# Mutating a minibinder against an ArsR family regulator

The target is an ArsR family transcriptional regulator from Thermoplasmata.

Target sequence: MDPIHISKVLTDEYTIKILTAASRKPVSAYDLCRMYDIPVLRCFNVVKELESLGLLKLEKQIPQTNGNMRKYYGSSIKTATITIENGKLRVKLDWLGRKSGTEESVDLTENKLEILDL

Starting minibinder: DDEEDEESSREYRERLIEELERILEILRRRFEKGKGREKKNEAKIEQAAALLEKAKRGDDPKEIWELLEDAIDVLFDLNEFFDEEEEEEDEQ

Here is the predicted structure of the unmutated complex.
Amino acid sequence: MDPIHISKVLTDEYTIKILTAASRKPVSAYDLCRMYDIPVLRCFNVVKELESLGLLKLEKQIPQTNGNMRKYYGSSIKTATITIENGKLRVKLDWLGRKSGTEESVDLTENKLEILDL
Amino acid sequence: DDEEDEESSREYRERLIEELERILEILRRRFEKGKGREKKNEAKIEQAAALLEKAKRGDDPKEIWELLEDAIDVLFDLNEFFDEEEEEEDEQ
């Protein structure tokens, strides 16, 4: 899990809205689009990306009278923390229903400056 | 129920219908282009079109919202299907 990529995703406006809604109760694409005025195709694609990253999970599917299944998604995470400190980017994820979280970090000063080149 | 809420809700419904019609057109073109030519996908395209036509002609806000909710379910499934199978960029 690349901490730069995940922090970029987590700070996206639509990601924040979707995860906030999905943290309260399972939500459908319809719920998300109506609740937050999210452009529909953007909502479809963000939900898909968050599911592929494991940040959303399909929690239930309810059959409809028209033969289709209505999919409801819940947040997989309880808490996400992004820290920039002492030249390091740190991303910490606390997963719902799990004791341990995931933490990834990258040293932003990995490519040292040449000022030590005297 | 509020007059202010109904006017805002009507405007939002109309904008949503237009957006769903654009998405339907995108998915219909993907269907015509290739792998999405299965009868189940054709049926879903027609189902979404019928739901949106009914929503445009409806009078009861609750009924219209139900139609739109169903249309979103169908379009979401179609979008997932084409995303999973379609990699037309490889033909470049």

All structures and binding effects here come from computation, and none has been measured.

## 1. E69Q and E86A

Both mutations lie in binder helix 3. E69 rests on the target's Y30 and forms a salt bridge with its R70, but sits near its acidic D31. E86 has no lasting contact. Predicted verdict: a gain, and this mutant becomes the working design.

Q69 still lies against both target residues and now hydrogen-bonds to R70, while A86 makes no contact. The neutral amide probably keeps a polar link while relieving repulsion from D31, though neither mutation is tested alone.

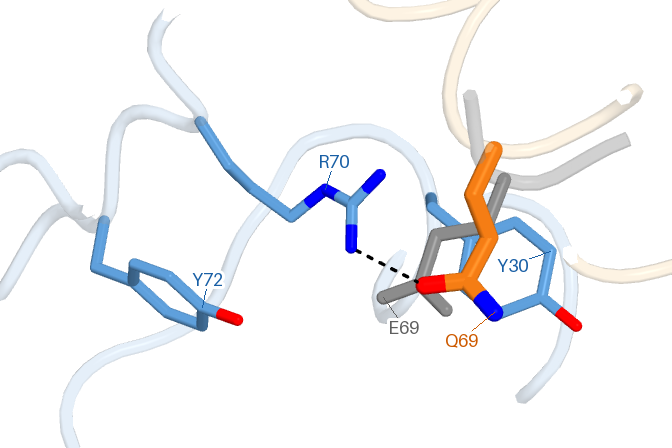
E69Q beside target Y30, R70 and Y72, with the old side chain gray, the new one orange and target residues blue. Dashes in these pictures mark polar contacts in a single prediction; the discussion ignores those that don't recur across predictions.

## 2. D77E and A86D

In binder helix 3, D77 forms a salt bridge with the target's K71, and A86 is free of the target. The mutant is predicted to perform on par with the working design, which stays.

Neither new residue holds a contact, so the K71 bridge from position 77 appears dispensable here.

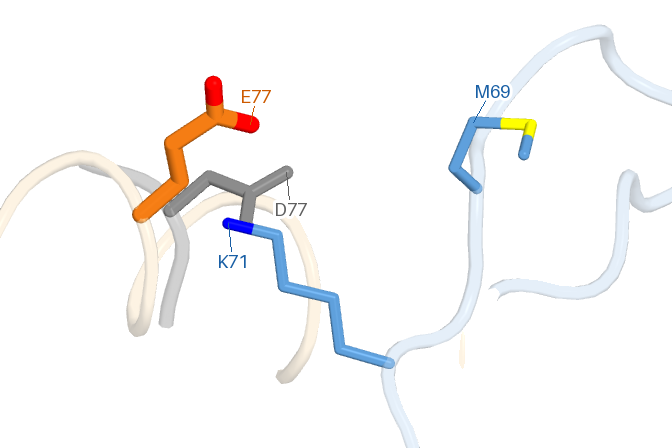
D77E with target M69 and K71.

## 3. E19D and D73E

Binder E19, in helix 1, lies against target P39 and V40 and hydrogen-bonds to the V40 backbone. Binder D73, in helix 3, bridges to target R70. Judged against the working design, the pair weakens predicted binding and is dropped.

The shorter D19 only grazes V40, and the longer E73 touches R70 without a salt bridge. Both charges are preserved, so altered reach is the likely cause, at either site or both.

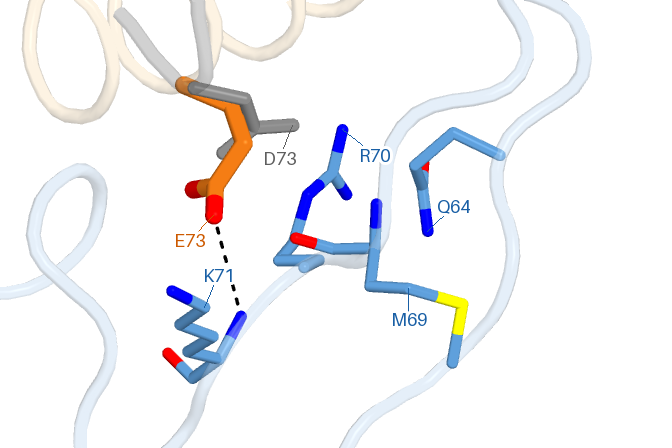
D73E with target Q64, M69, R70 and K71.

## 4. D73E, F76K and E85D

In binder helix 3, D73 pairs with target R70, F76 nestles among target A29, F44, V47 and Y73, and E85 makes no lasting contact. Predicted verdict: a large loss, so the mutant is discarded.

It cannot be placed reliably on the target. A plausible cause is lysine's charge entering a largely nonpolar patch near target K71, although D73E may contribute.

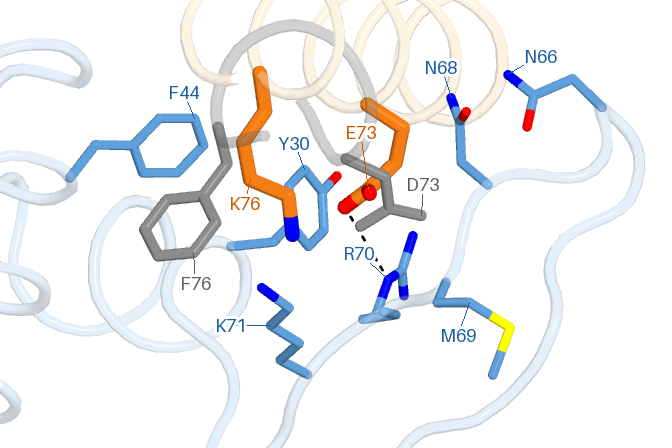
F76K and D73E, with target Y30, F44, R70 and K71 among the residues drawn.

## 5. D83E and Q92R

Binder D83, in helix 3, leans on target K48, while Q92 lies in the tail, off the interface. Modelled binding is on par with the working design, which is retained.

E83 just brushes target N45, and R92 finds no partner. Binder E80 picks up a salt bridge with K48, perhaps offsetting the lost contact.

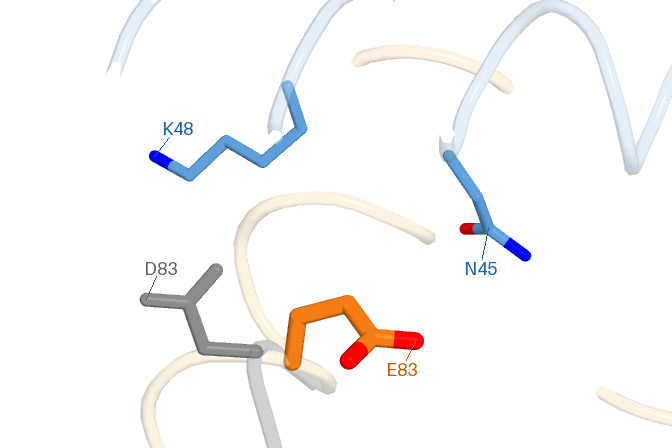
D83E with target N45 and K48.

## 6. I23L, Q69M and E87Y

Binder I23, in helix 1, covers target V40 and L41. In helix 3, Q69 hydrogen-bonds to target R70 and E87 has no partner. The mutations sharply diminish predicted binding and are not kept.

L23 and binder F82 now reach target F44, while Y87 contacts nothing. M69 retains its packing but loses the hydrogen bond, and binder N79 loses both target F44 and N45. The added nonpolar contact may not repay these losses, but they do not fully explain so large a drop.

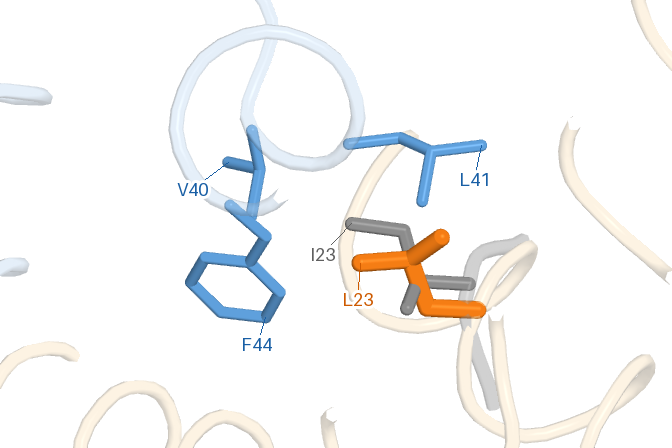
I23L with target V40, L41 and F44.

## 7. E19P, E80R and A86I

Binder E19 holds target P39 and V40 from helix 1. In helix 3, E80 touches target K48 and bridges to K71 but lies near acidic E51, and A86 is unengaged. Predicted verdict: neutral, leaving the working design unchanged.

P19 keeps only the V40 packing. R80 bridges to E51 but now faces the like charge of K71, trading one repulsion for another. I86 reaches target L41, F44 and N45, while binder N79 loses its bond to N45. Gains and losses seem to cancel.

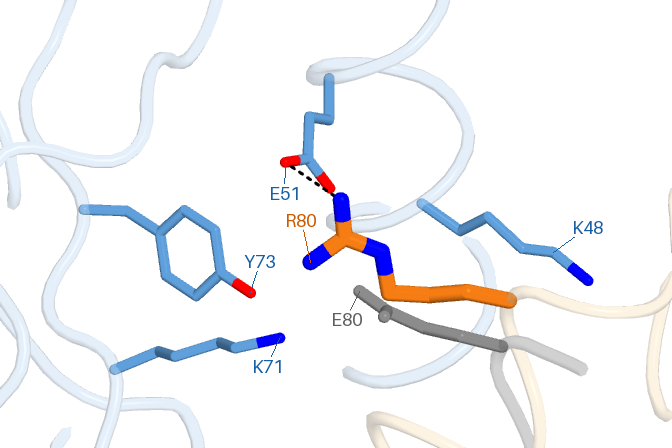
E80R with target K48, E51, K71 and Y73.

## 8. L75F, F76I and D83G

In binder helix 3, L75 rests on target F44, F76 spans target A29, F44, V47 and Y73, and D83 meets target K48. The mutant is predicted to perform worse than the working design and is set aside.

F75 and I76 each touch only F44, G83 scarcely reaches K48, and binder N79 loses target F44 and N45. Thinner contact along this helix may be responsible, and glycine also tends to destabilize helices.

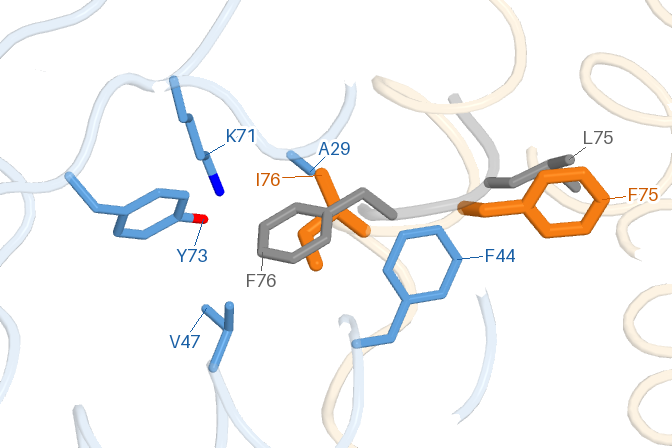
F76I and L75F with target A29, F44, V47, K71 and Y73.

## 9. I72M, F76Q and E80S

These sites share a face of binder helix 3. I72 sits on target A29, Y30 and F44, F76 covers the neighboring patch through target Y73, and E80 lies among target K48, E51 and K71. Together the mutations improve predicted binding, giving a new working design.

Flexible M72 extends its packing to target C33 and V40. Q76 keeps F44 and hydrogen-bonds to Y73, which neither lysine nor isoleucine is seen to do. S80 sheds both the K71 bridge and the E51 repulsion. Elsewhere, binder R15 bridges to target D37. Fuller packing and better-matched polarity probably help, but no single mutation can be credited.

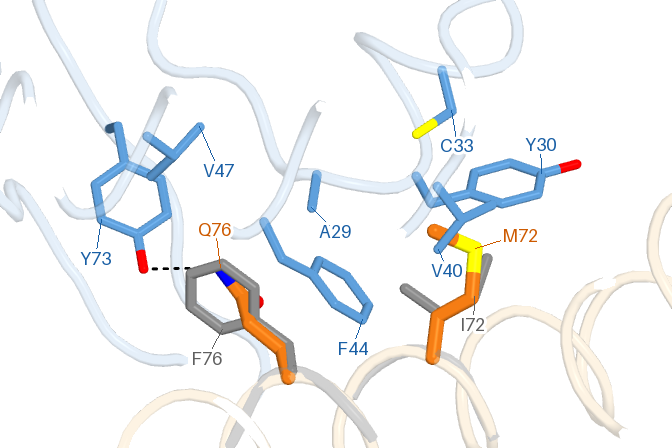
I72M and F76Q, with target A29, Y30, C33, V40, F44 and Y73 among the residues drawn.

## 10. I45L and A50S

Binder I45 and A50 lie in helix 2, without lasting target contacts. Predicted verdict: neutral, and neither mutation is adopted.

The replacements also stay clear of the target, which likely explains the indifference.

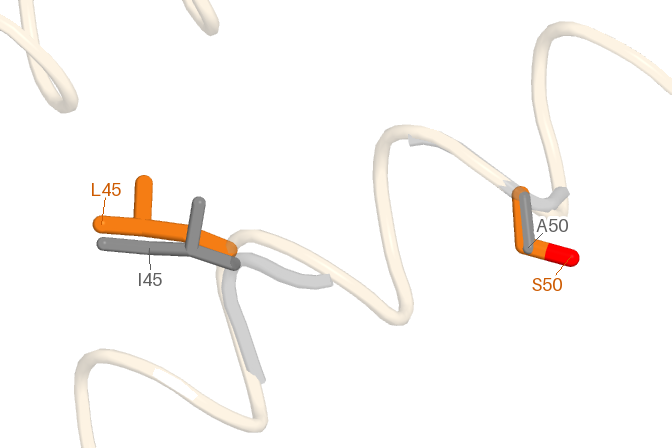
I45L and A50S, with no target residue near enough to draw.

## 11. D70K, M72E and L75K

In binder helix 3, D70 pairs with target R70 and N66, M72 fills the patch around target V40 and F44, and L75 rests on F44. The mutant is predicted to perform far worse than the working design and is rejected.

No dependable binding arrangement emerges. Two nonpolar contacts become charged, and a lysine replaces an acid beside R70. Any of these could disrupt the interface.

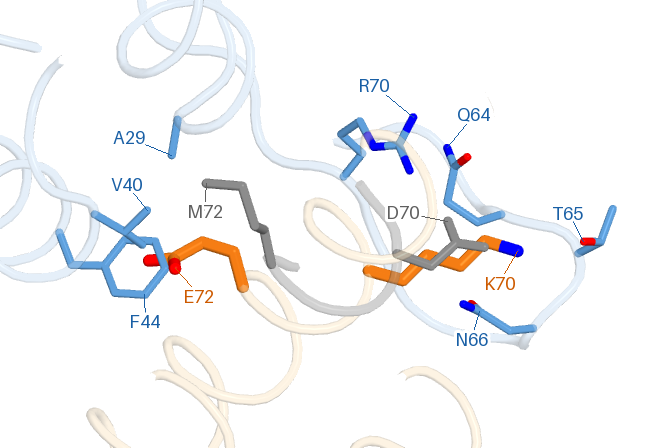
M72E and D70K laid onto the earlier design's pose, near target A29, V40, F44, N66 and R70.

## 12. Q47E, L51E and E84M

In binder helix 2, Q47 hydrogen-bonds to target N68 and the N66 backbone, and L51 grazes N66. E84, in helix 3, has no partner. Predicted binding is essentially unchanged, so the working design stands.

E47 keeps the N68 bond, E51 on the binder bonds to N66, and M84 touches nothing. One hydrogen bond to this target loop seems simply to replace another.

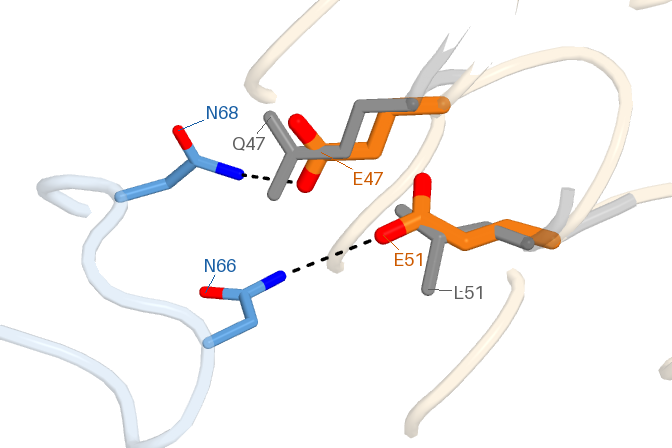
Q47E and L51E with target N66 and N68.

## 13. Y12W, W65T and D83I

Binder Y12, in helix 1, lies against target R34. In helix 3, W65 covers target Y30 and R34, and D83 bridges to target K48. Predicted verdict: a gain, making this the working design.

W12 lies against target C33 and R34 and hydrogen-bonds to Y30, while the smaller T65 keeps only Y30. The two may be complementary, with threonine making room for the new tryptophan. I83 rests on target N45 and K48, and binder E84 takes over the K48 salt bridge. Binder Q69 loses its hydrogen bond to target R70, so that bond is apparently not essential.

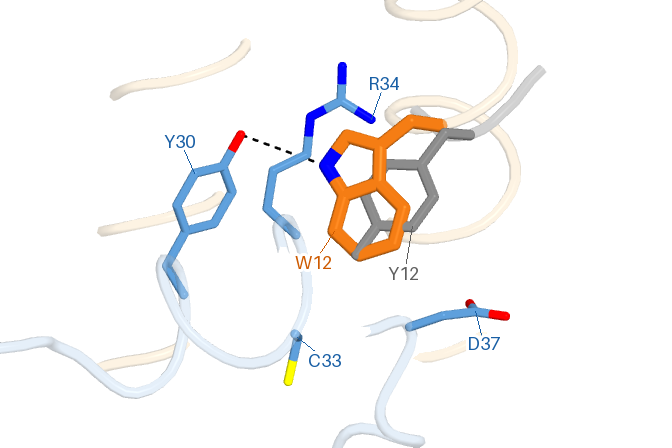
Y12W with target Y30, C33, R34 and D37.

## 14. K33R and E88A

Binder K33, in helix 1, and E88, in helix 3, have no lasting hold on the target. The mutant is expected to bind on par with the working design and is not carried forward.

R33 and A88 are equally uninvolved, consistent with both sites lying outside the interface.

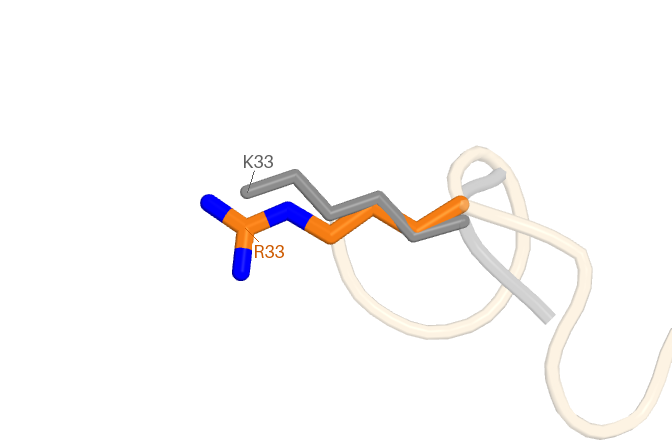
K33R, with no target residue within drawing range.

## 15. L51Y, N79D and S80E

Binder L51, in helix 2, brushes target N66. In helix 3, N79 touches target F44 and hydrogen-bonds to N45, and S80 meets target K48. The trio leaves predicted binding about the same, and the working design remains.

Y51 lies against N66 and bonds to it, E80 keeps K48, and D79 disengages. Binder I83 shifts from K48 toward F44. Contacts appear to be redistributed with no net benefit.

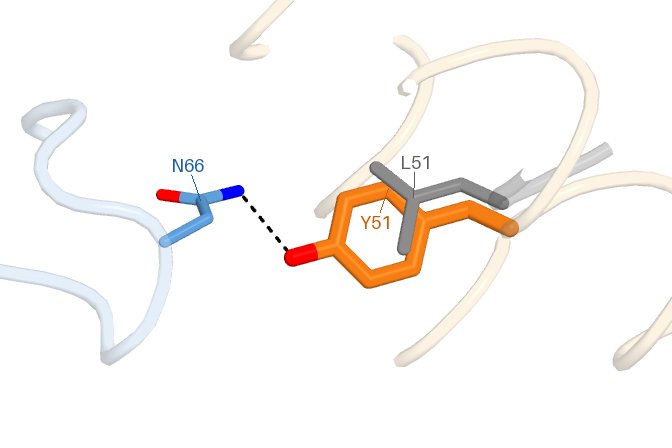
L51Y with target N66.

## 16. Q69Y and L75I

In binder helix 3, Q69 lies against target Y30 and R70, and L75 against target F44. Predicted verdict: a loss, so both mutations are dropped.

Y69 adds packing and a hydrogen bond to target D31, I75 keeps F44, and binder L20 loses target V40. The contacts do not clearly explain the result. Tyrosine's bulk or isoleucine's branching near the backbone might disturb the fit.

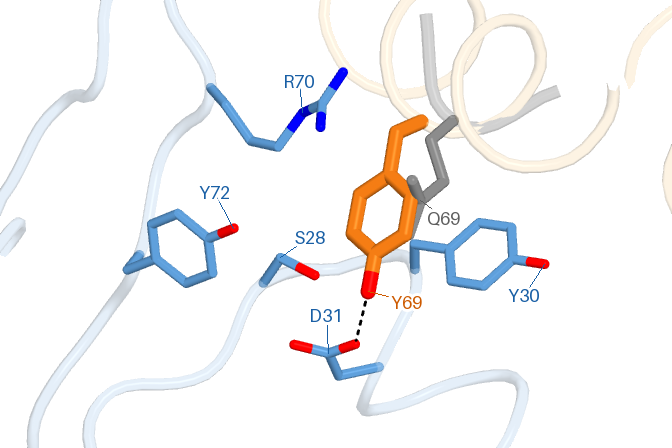
Q69Y with target S28, Y30, D31, R70 and Y72.

## 17. Q47Y, Q69E and D70N

Binder Q47, in helix 2, now only skims target N66 and N68. In helix 3, Q69 touches target Y30 and R70, and D70 bridges to R70. The mutant is predicted to perform on par with the working design, which is kept.

Y47 packs against and bonds to N66. E69 regains a salt bridge with R70, N70 hydrogen-bonds to it, and binder E66 loses its bridge. Moving the negative charge seems an even trade, and glutamate at 69 is tolerated in this setting.

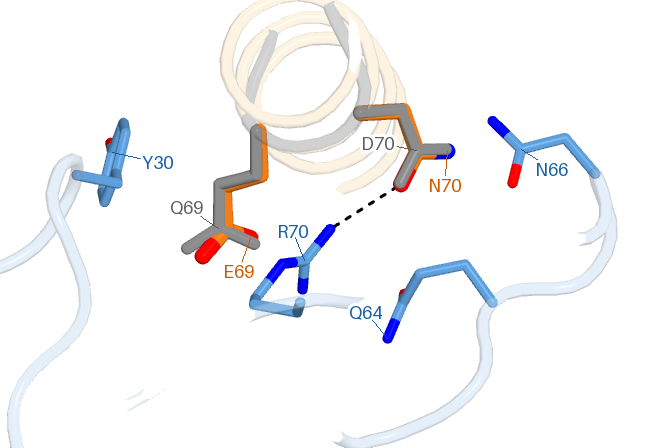
D70N and Q69E with target Y30, Q64, N66 and R70.

## The resulting design

The best design is mutant 13, which carries Y12W, W65T, E69Q, I72M, F76Q, E80S, D83I and E86A. It is predicted to bind far better than the start, with a confidently modelled interface.

Final sequence: DDEEDEESSREWRERLIEELERILEILRRRFEKGKGREKKNEAKIEQAAALLEKAKRGDDPKEITELLQDAMDVLQDLNSFFIEEAEEEDEQ

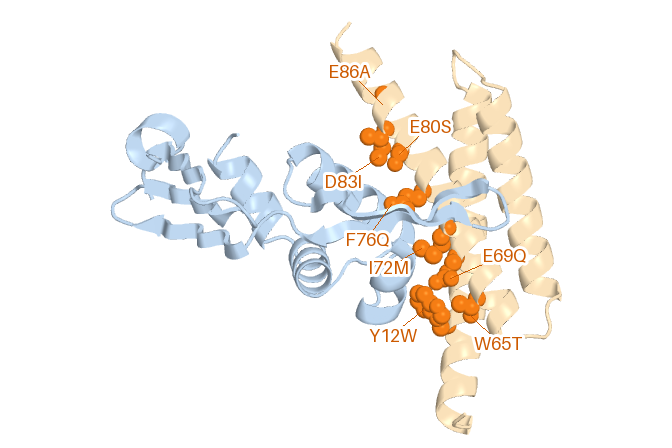
The final complex, with the target pale blue, the binder pale orange and side chains that differ from the start as orange spheres.

## What this target wants

The predictions favor nonpolar cover over target A29, Y30, V40, L41 and F44, supplied by binder L16, L20, I23, M72 and L75. At the edge of this patch, they favor an uncharged hydrogen-bonding residue, binder Q76, facing target Y73, and binder W12 with a small T65 beside target Y30 and R34.

Around target R70, they favor acids, here binder E66, D70 and D73, alongside a moderately sized polar residue at 69. Near target N45 and K48, the preferred binder combination is N79, a small S80 and a nonpolar I83, with E84 providing the salt bridge.

The mutants predicted to fare poorly argue against charges at binder positions 72, 75 and 76, methionine or tyrosine at 69, replacing L75, and lengthening D73. Each came with other mutations, so these warnings are inferences. Changes facing the target's N66 loop, or away from the interface, bring little predicted benefit.